A glutamate on a helix of the target lay at the centre of the binding site, where it formed hydrogen bonds with the backbone of a nanobody's CDR2 loop. The target was a ribbon-helix-helix domain-containing protein from Gammaproteobacteria, and the binder was a VHH of 116 residues. All structures and effects on binding were computed with a model rather than measured.

Target sequence: MCELYAQEPQTSYDSTKRSIRIQGVVTSISLENKIWQILERIAADEKVTVPEFISTLYQEVIERHGSVKNLASMLRVTCLTYALNSKPLG

Starting binder sequence: QLQLVESGGGLVQAGGSMRLSCAASGTFFHYRIGWHRQAPGKQRELVAKIGIIFPDYDDSVKGRFTISRDNTKNTVYLQMNSLKVEDTAVYYCAADNIFKGGEYYWGQGTQVTVSS

Structure prediction before any mutation:
Amino acid sequence: MCELYAQEPQTSYDSTKRSIRIQGVVTSISLENKIWQILERIAADEKVTVPEFISTLYQEVIERHGSVKNLASMLRVTCLTYALNSKPLG
Amino acid sequence: QLQLVESGGGLVQAGGSMRLSCAASGTFFHYRIGWHRQAPGKQRELVAKIGIIFPDYDDSVKGRFTISRDNTKNTVYLQMNSLKVEDTAVYYCAADNIFKGGEYYWGQGTQVTVSS
């Protein structure tokens, strides 16, 4: 329940690179460990995998704008937007 | 199977406001959620839809209607402002699965009547 707002160790600011298959293409993404944690929490709450979440979001952006210019930035903004619309941790 | 229940419709004077709600029986993260309306003698038309981030609006309602979603309540809202008599219709909530095209769910509709 409190994972999105848990007190963070210093390593949460370090980045991890992960390979994610998006629309049949393996894409390398580097994000802060905290952002990966939030993505995993979002995916778990929505009962999807992280690649499924990213693929759905990717598809929405493609339909809207024709391309995704900065996938990492898109993901960070999405995590922020999702967290701001969620109930506070009690 | 996803079930959708609309609420919030009724009678309102022209120039007034109304908020419709569409509650889903479970998580709808995988769905684009939209509102369609059908006026007497007309075809059902898309009014607004929202995915994970981006809303889309029919030109006839831009600036007057706002669609939003609350993932914690599995609910989508349509805030309708500056209502006109031509907005009178049955409003239907619909869900379209992003990953599995052709998987649509519809609510039973709610009547909105705008009187002058």

Residues were numbered sequentially along each chain, not by an antibody scheme. Initially, binder I52, I53 and F54 gathered around that glutamate, target E60. CDR1 lay against target E46, V48 and F53 and reached E63, while CDR3 covered target S55 and T56. A script chose the substitutions, and each design was built on the running best and compared with it.

The first design combined T27->M and F29->V in CDR1, and predicted affinity rose. Position 27 gave up its hydrogen bond to target E46, while the smaller valine still rested against target E46 and F53. Elsewhere, binder N71 gained a backbone hydrogen bond with target N85, and binder F99 reached target Q59. Neither substitution could be credited separately, and both were carried forward.

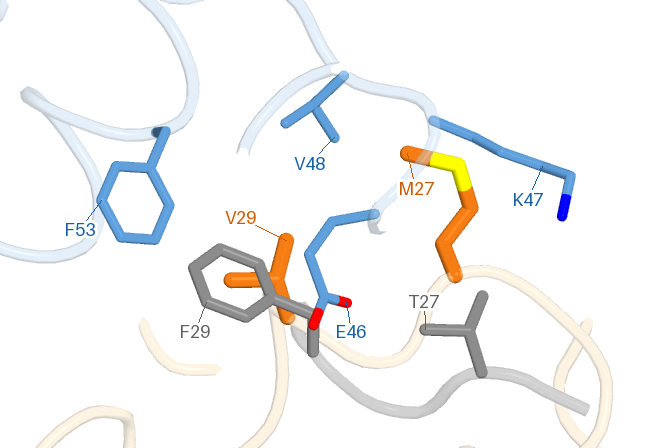
F29->V and T27->M beside target E46, K47, V48 and F53, with old side chains in gray, new ones in orange and target residues in blue. Dashes in these pictures mark polar contacts in a single prediction; only those that persist from model to model count as bonds in the text.

With R32->K, I52->N and I53->Y, predicted affinity was lower, and no reliable complex was modelled. The arginine had formed a salt bridge with target E63, and the isoleucines had covered a largely nonpolar patch around target L57. Polar or bulky replacements may have suited that patch poorly.

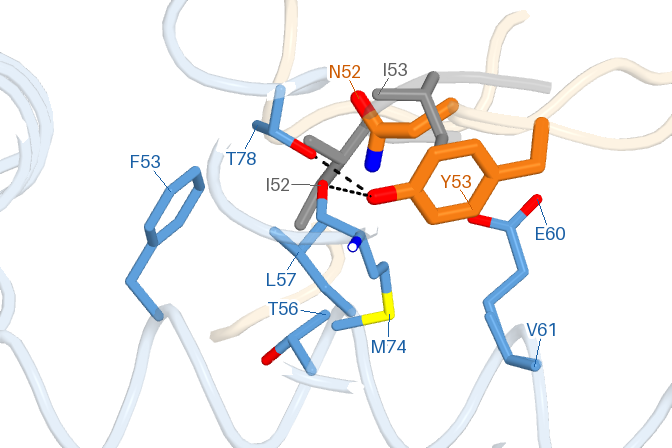
I53->Y and I52->N with target F53, L57, E60 and T78.

The reversion M27->T left predicted affinity about the same. Both side chains only grazed the target near V48, which suggested that the earlier gain owed more to binder V29. The running best kept M27.

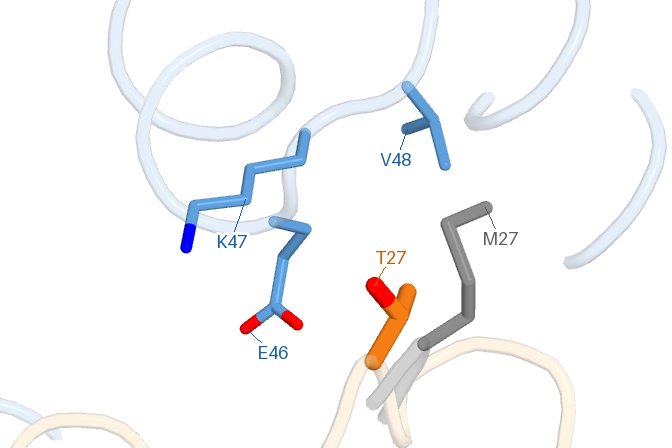
M27->T near target E46, K47 and V48.

When F28->I was paired with R32->Y in CDR1, predicted affinity fell sharply. Binder F28 had made only marginal contact with target E46, whereas R32 had paired with target E63. The variant could not be placed with confidence, so its contacts offered no explanation.

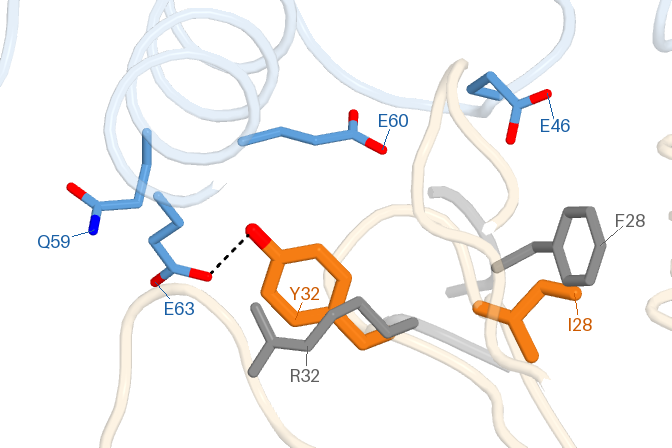
R32->Y and F28->I with target E46, E60 and E63.

R32->Y alone gave higher predicted affinity and entered the running best. In place of the salt bridge, the tyrosine laid its ring against target E60 and E63 and hydrogen-bonded to E63, probably making use of the glutamates' carbon chains as well as a carboxylate. This implicated F28->I in the preceding loss, perhaps through a change in loop shape.

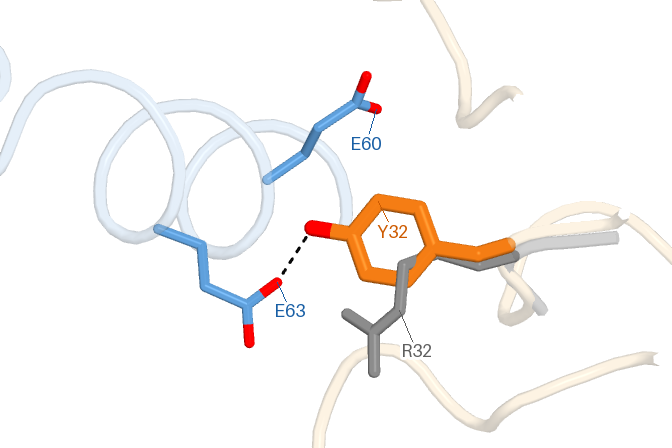
R32->Y beside target E60 and E63.

Next came I53->L in CDR2 and F99->L in CDR3, with which predicted affinity rose. Each leucine kept its predecessor's partners: target L57, E60, T78 and T81 for position 53, and target S55, T56 and Q59 for position 99. Binder I98 also gained contact with target E60. A closer fit was plausible, though it could not be assigned to either leucine. Both were retained.

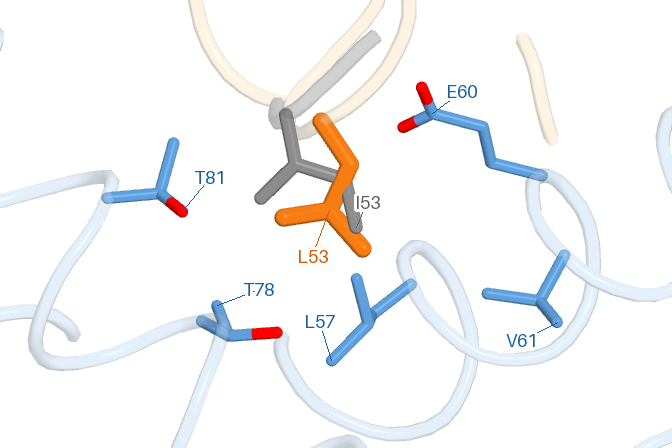
I53->L among target L57, E60, T78 and T81.

After G101->K in CDR3, predicted affinity was essentially unchanged. The glycine had made no lasting contact, and the lysine formed a salt bridge with target E63, but binder I98 lost its contact with target E60. These changes may have offset each other, and the substitution was not kept.

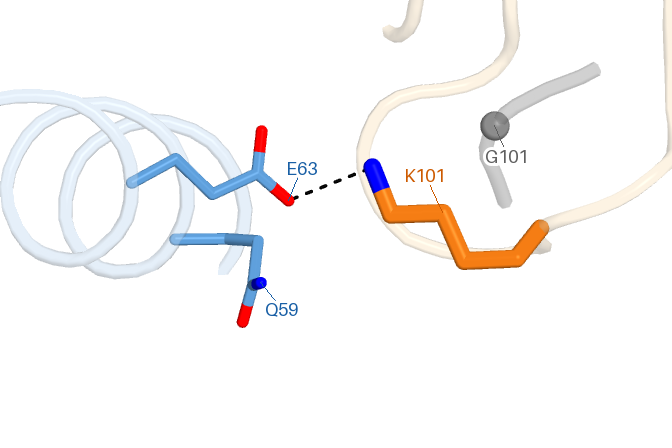
G101->K near target Q59 and E63.

A design carrying F28->Y, G51->D and F54->E had far lower predicted affinity and no dependable binding pose. Binder F54 had lain across target E60, V61, R64 and H65, with G51 close to E60. Removing that ring and placing acids beside a glutamate were both plausible causes, although the change at position 28 could also have contributed.

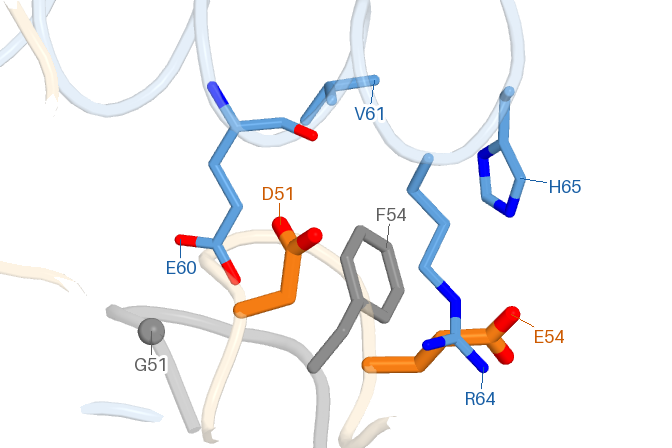
F54->E and G51->D, laid onto the earlier design's pose, with target E60, V61, R64 and H65.

With F28->I and H30->N, predicted affinity fell. The asparagine kept the histidine's hydrogen bond to target T56 but not its packing against V48, and position 28 lost its faint contact with target E46. The backbone bond between binder N71 and target N85 also disappeared. The result was consistent with a cost for F28->I, without isolating it.

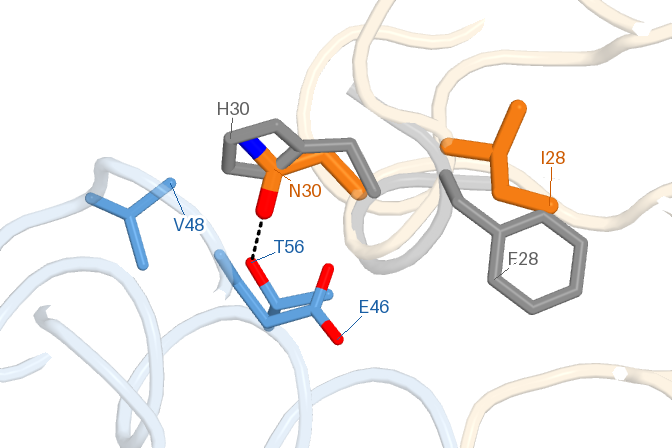
H30->N and F28->I with target E46, V48 and T56.

D56->N in CDR2 and I98->L in CDR3 together lowered predicted affinity. The asparagine hydrogen-bonded to target R64, which the aspartate had only brushed in the running best. The leucine stayed on target T56 and Q59 but no longer reached E60. Either the missing charge or the altered branching could have been responsible.

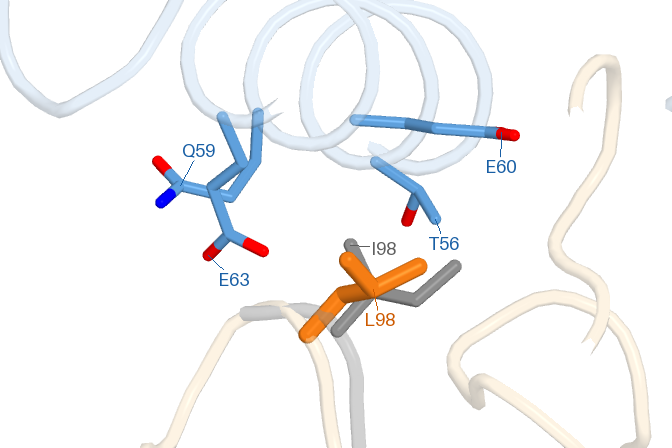
I98->L beside target T56, Q59 and E60.

For F54->Y with P55->E, predicted affinity was lower. The tyrosine preserved the ring's contacts and added a hydrogen bond to target H65, but position 55 lost its backbone hydrogen bond to target R64. Proline's rigidity may have helped to position this stretch of CDR2.

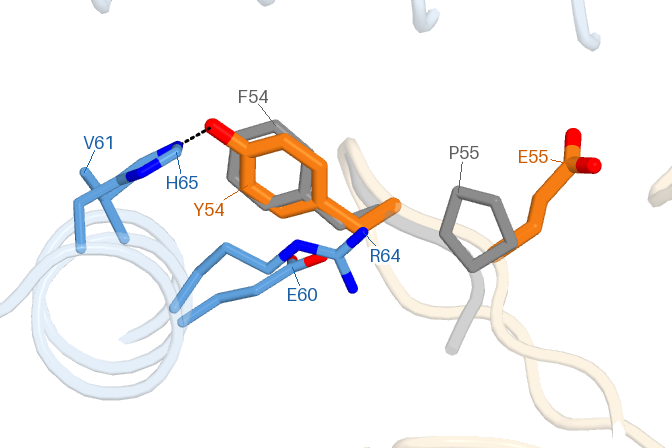
F54->Y and P55->E with target E60, V61, R64 and H65.

P55->F and D56->W were then introduced, and predicted affinity fell. The phenylalanine kept the backbone bond to target R64 and reached the target's C-terminal P88, L89 and G90, while the tryptophan found no stable partner. Hydrogen bonds from binder H30 to target T56 and from binder N71 to target N85 were lost. Contact with the chain end apparently did not compensate.

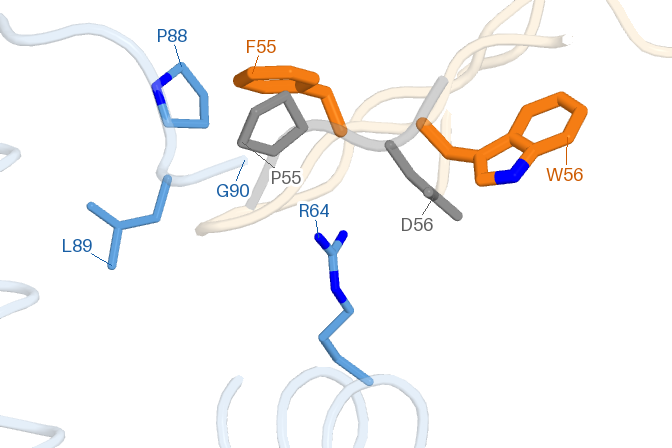
P55->F and D56->W with target R64, P88, L89 and G90.

Combining V29->F with Y32->K gave lower predicted affinity. Position 29 exchanged target V48 for T56, and the lysine formed a salt bridge with target E63 but lacked the tyrosine's packing. CDR2 also lost contact with target F53 and T81. Both substitutions removed residues from earlier gains, so either might have mattered.

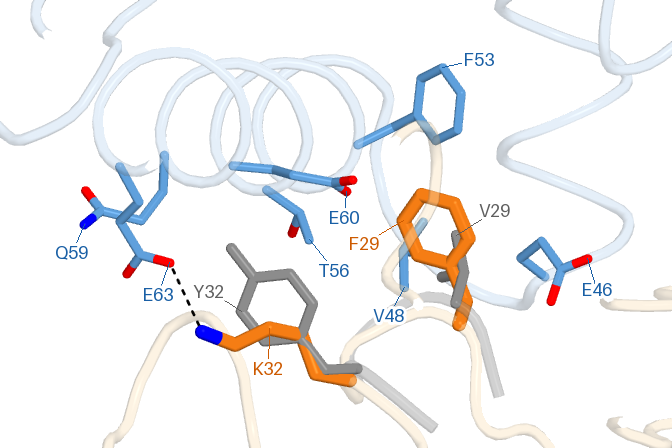
V29->F and Y32->K with target V48, F53, T56, E60 and E63.

With the single substitution I52->L, predicted affinity fell. The leucine met the same target residues, F53, T56, L57 and E60, but binder L53 lost target T81 and binder N71 lost its bond to target N85. Isoleucine's branching near the backbone may have set how the surrounding binder surface was seated.

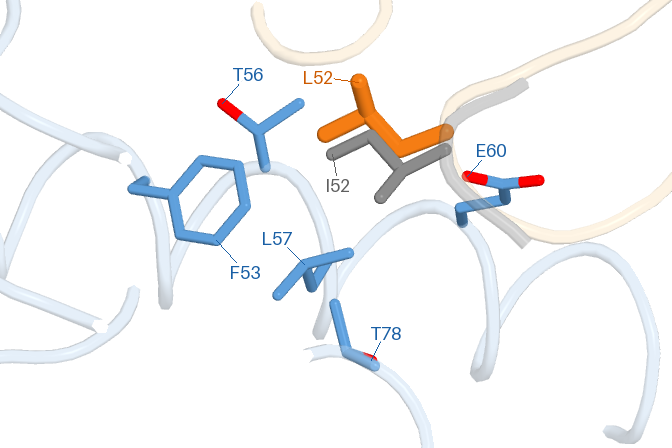
I52->L among target F53, T56, L57 and E60.

M27->T, H30->N and G101->K were applied together, and predicted affinity rose. The threonine packed against target E46 and hydrogen-bonded to its backbone, where methionine had made only glancing contact. The asparagine gave up target V48 but bonded to E52 as well as T56, and the lysine again paired with target E63. None had brought a gain in earlier designs, so they may have acted jointly, although H30->N was never tested alone. All three joined the running best.

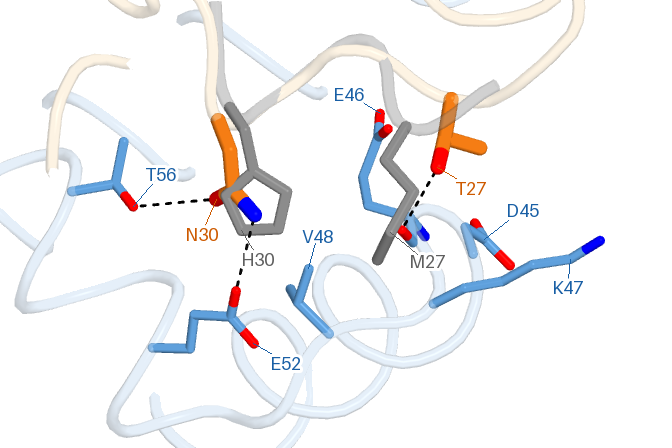
H30->N and M27->T with target E46, V48, E52 and T56.

Following Y32->H and P55->W, predicted affinity was much lower. The histidine engaged target E60 but not E63, and the tryptophan lost the backbone bond to target R64. Binder F54 also lost its backbone bond to target E60, suggesting that the centre of the interface had been disturbed.

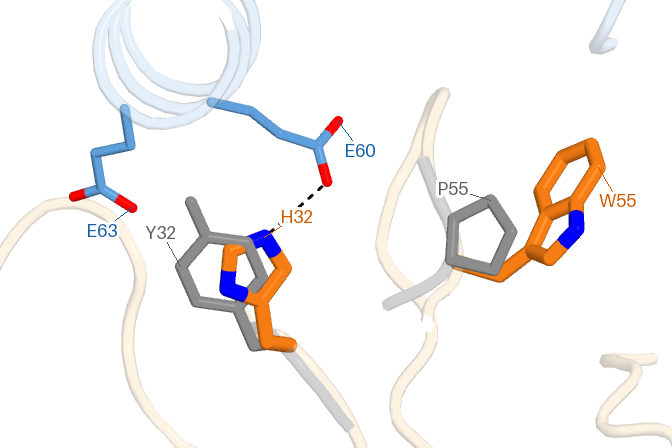
Y32->H and P55->W with target E60 and E63.

The set V29->R, G51->Y and P55->Y produced a steep fall in predicted affinity, and no trustworthy pose emerged. The valine had sat against target E46, V48 and F53, a partly hydrophobic surface that may not have accommodated arginine. The added rings in CDR2 were also plausible causes.

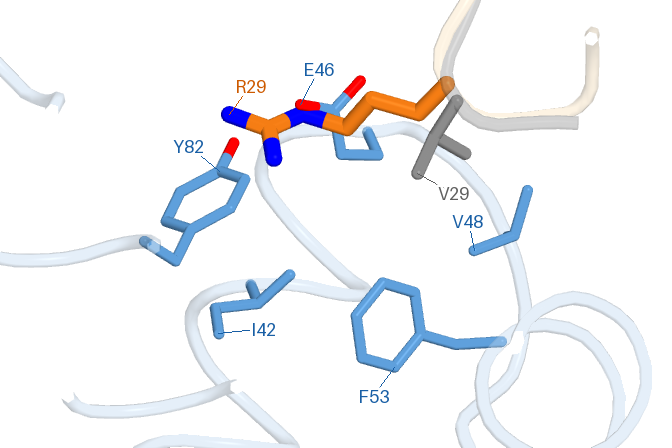
V29->R, laid onto the earlier design's pose, with target E46, V48 and F53.

With G51->M alone, predicted affinity was far lower. The methionine pressed against target T56 and E60, where glycine had scarcely made contact. Meanwhile binder N30 lost its bond to target E52, and binder Y32 and I52 lost their packing on target E60 and T56, respectively. The new side chain probably crowded out its neighbours.

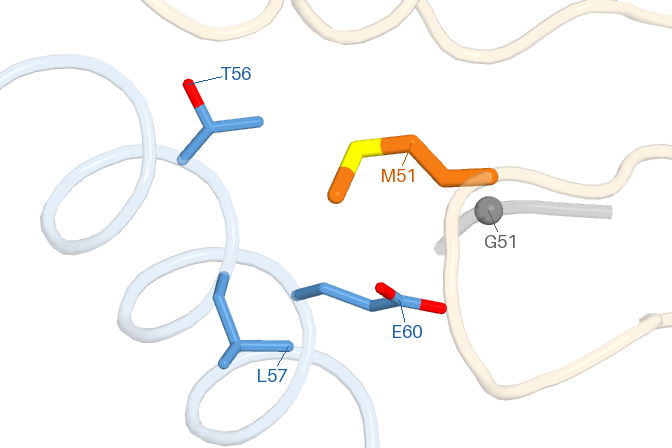
G51->M beside target T56, L57 and E60.

L99->Q and K100->N in CDR3 made little difference to predicted affinity. The glutamine remained against target S55 and T56, trading contact with Q59 for a hydrogen bond to T56. Position 100 had no persistent contact before or after. Neither substitution was adopted.

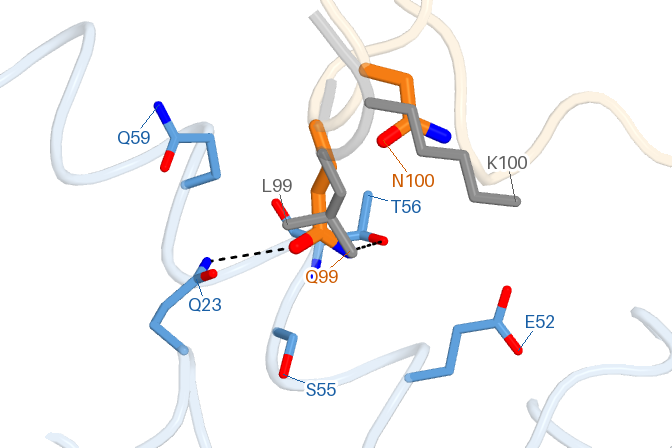
L99->Q and K100->N with target S55, T56 and Q59.

The best design overall was the one formed by M27->T, H30->N and G101->K. Its predicted affinity was far higher than that of the starting binder, and its interface was modelled with confidence. Position 27 had returned to threonine, leaving the net substitutions F29->V, H30->N, R32->Y, I53->L, F99->L and G101->K.

Final binder sequence: QLQLVESGGGLVQAGGSMRLSCAASGTFVNYYIGWHRQAPGKQRELVAKIGILFPDYDDSVKGRFTISRDNTKNTVYLQMNSLKVEDTAVYYCAADNILKKGEYYWGQGTQVTVSS

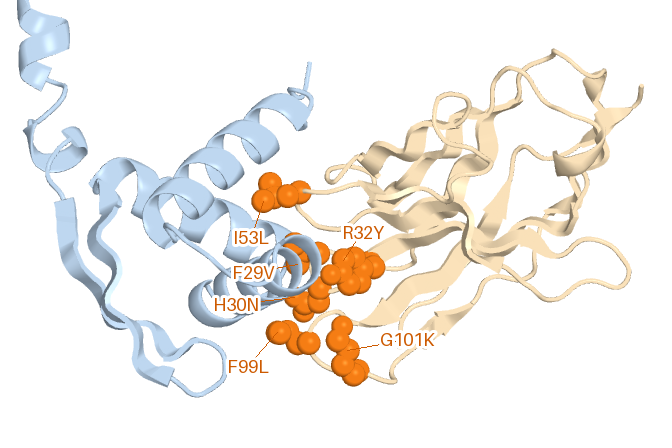
The whole final complex, with the target in pale blue, the binder in pale orange and side chains that differ from the start as orange spheres.

Taken together, the predictions favored a binder whose CDR2 backbone bonded to target E60 and R64, with isoleucine at 52 and an aliphatic residue at 53 over target L57, phenylalanine at 54, and proline and aspartate at 55 and 56. In CDR1 they favored a compact hydrophobic residue at 29 and tyrosine at 32, lying across target E60 and E63. Small hydrogen-bonding residues at 27 and 30 were favored in combination with lysine at 101. In CDR3, I98 and L99 covered target T56 and Q59, and position 99 also tolerated glutamine. The predictions argued most directly against bulk at binder G51, leucine at 52 and isoleucine in place of F28, despite that residue's minimal contact. Every design that replaced binder F54 or P55 also had lower predicted affinity, though always alongside other substitutions.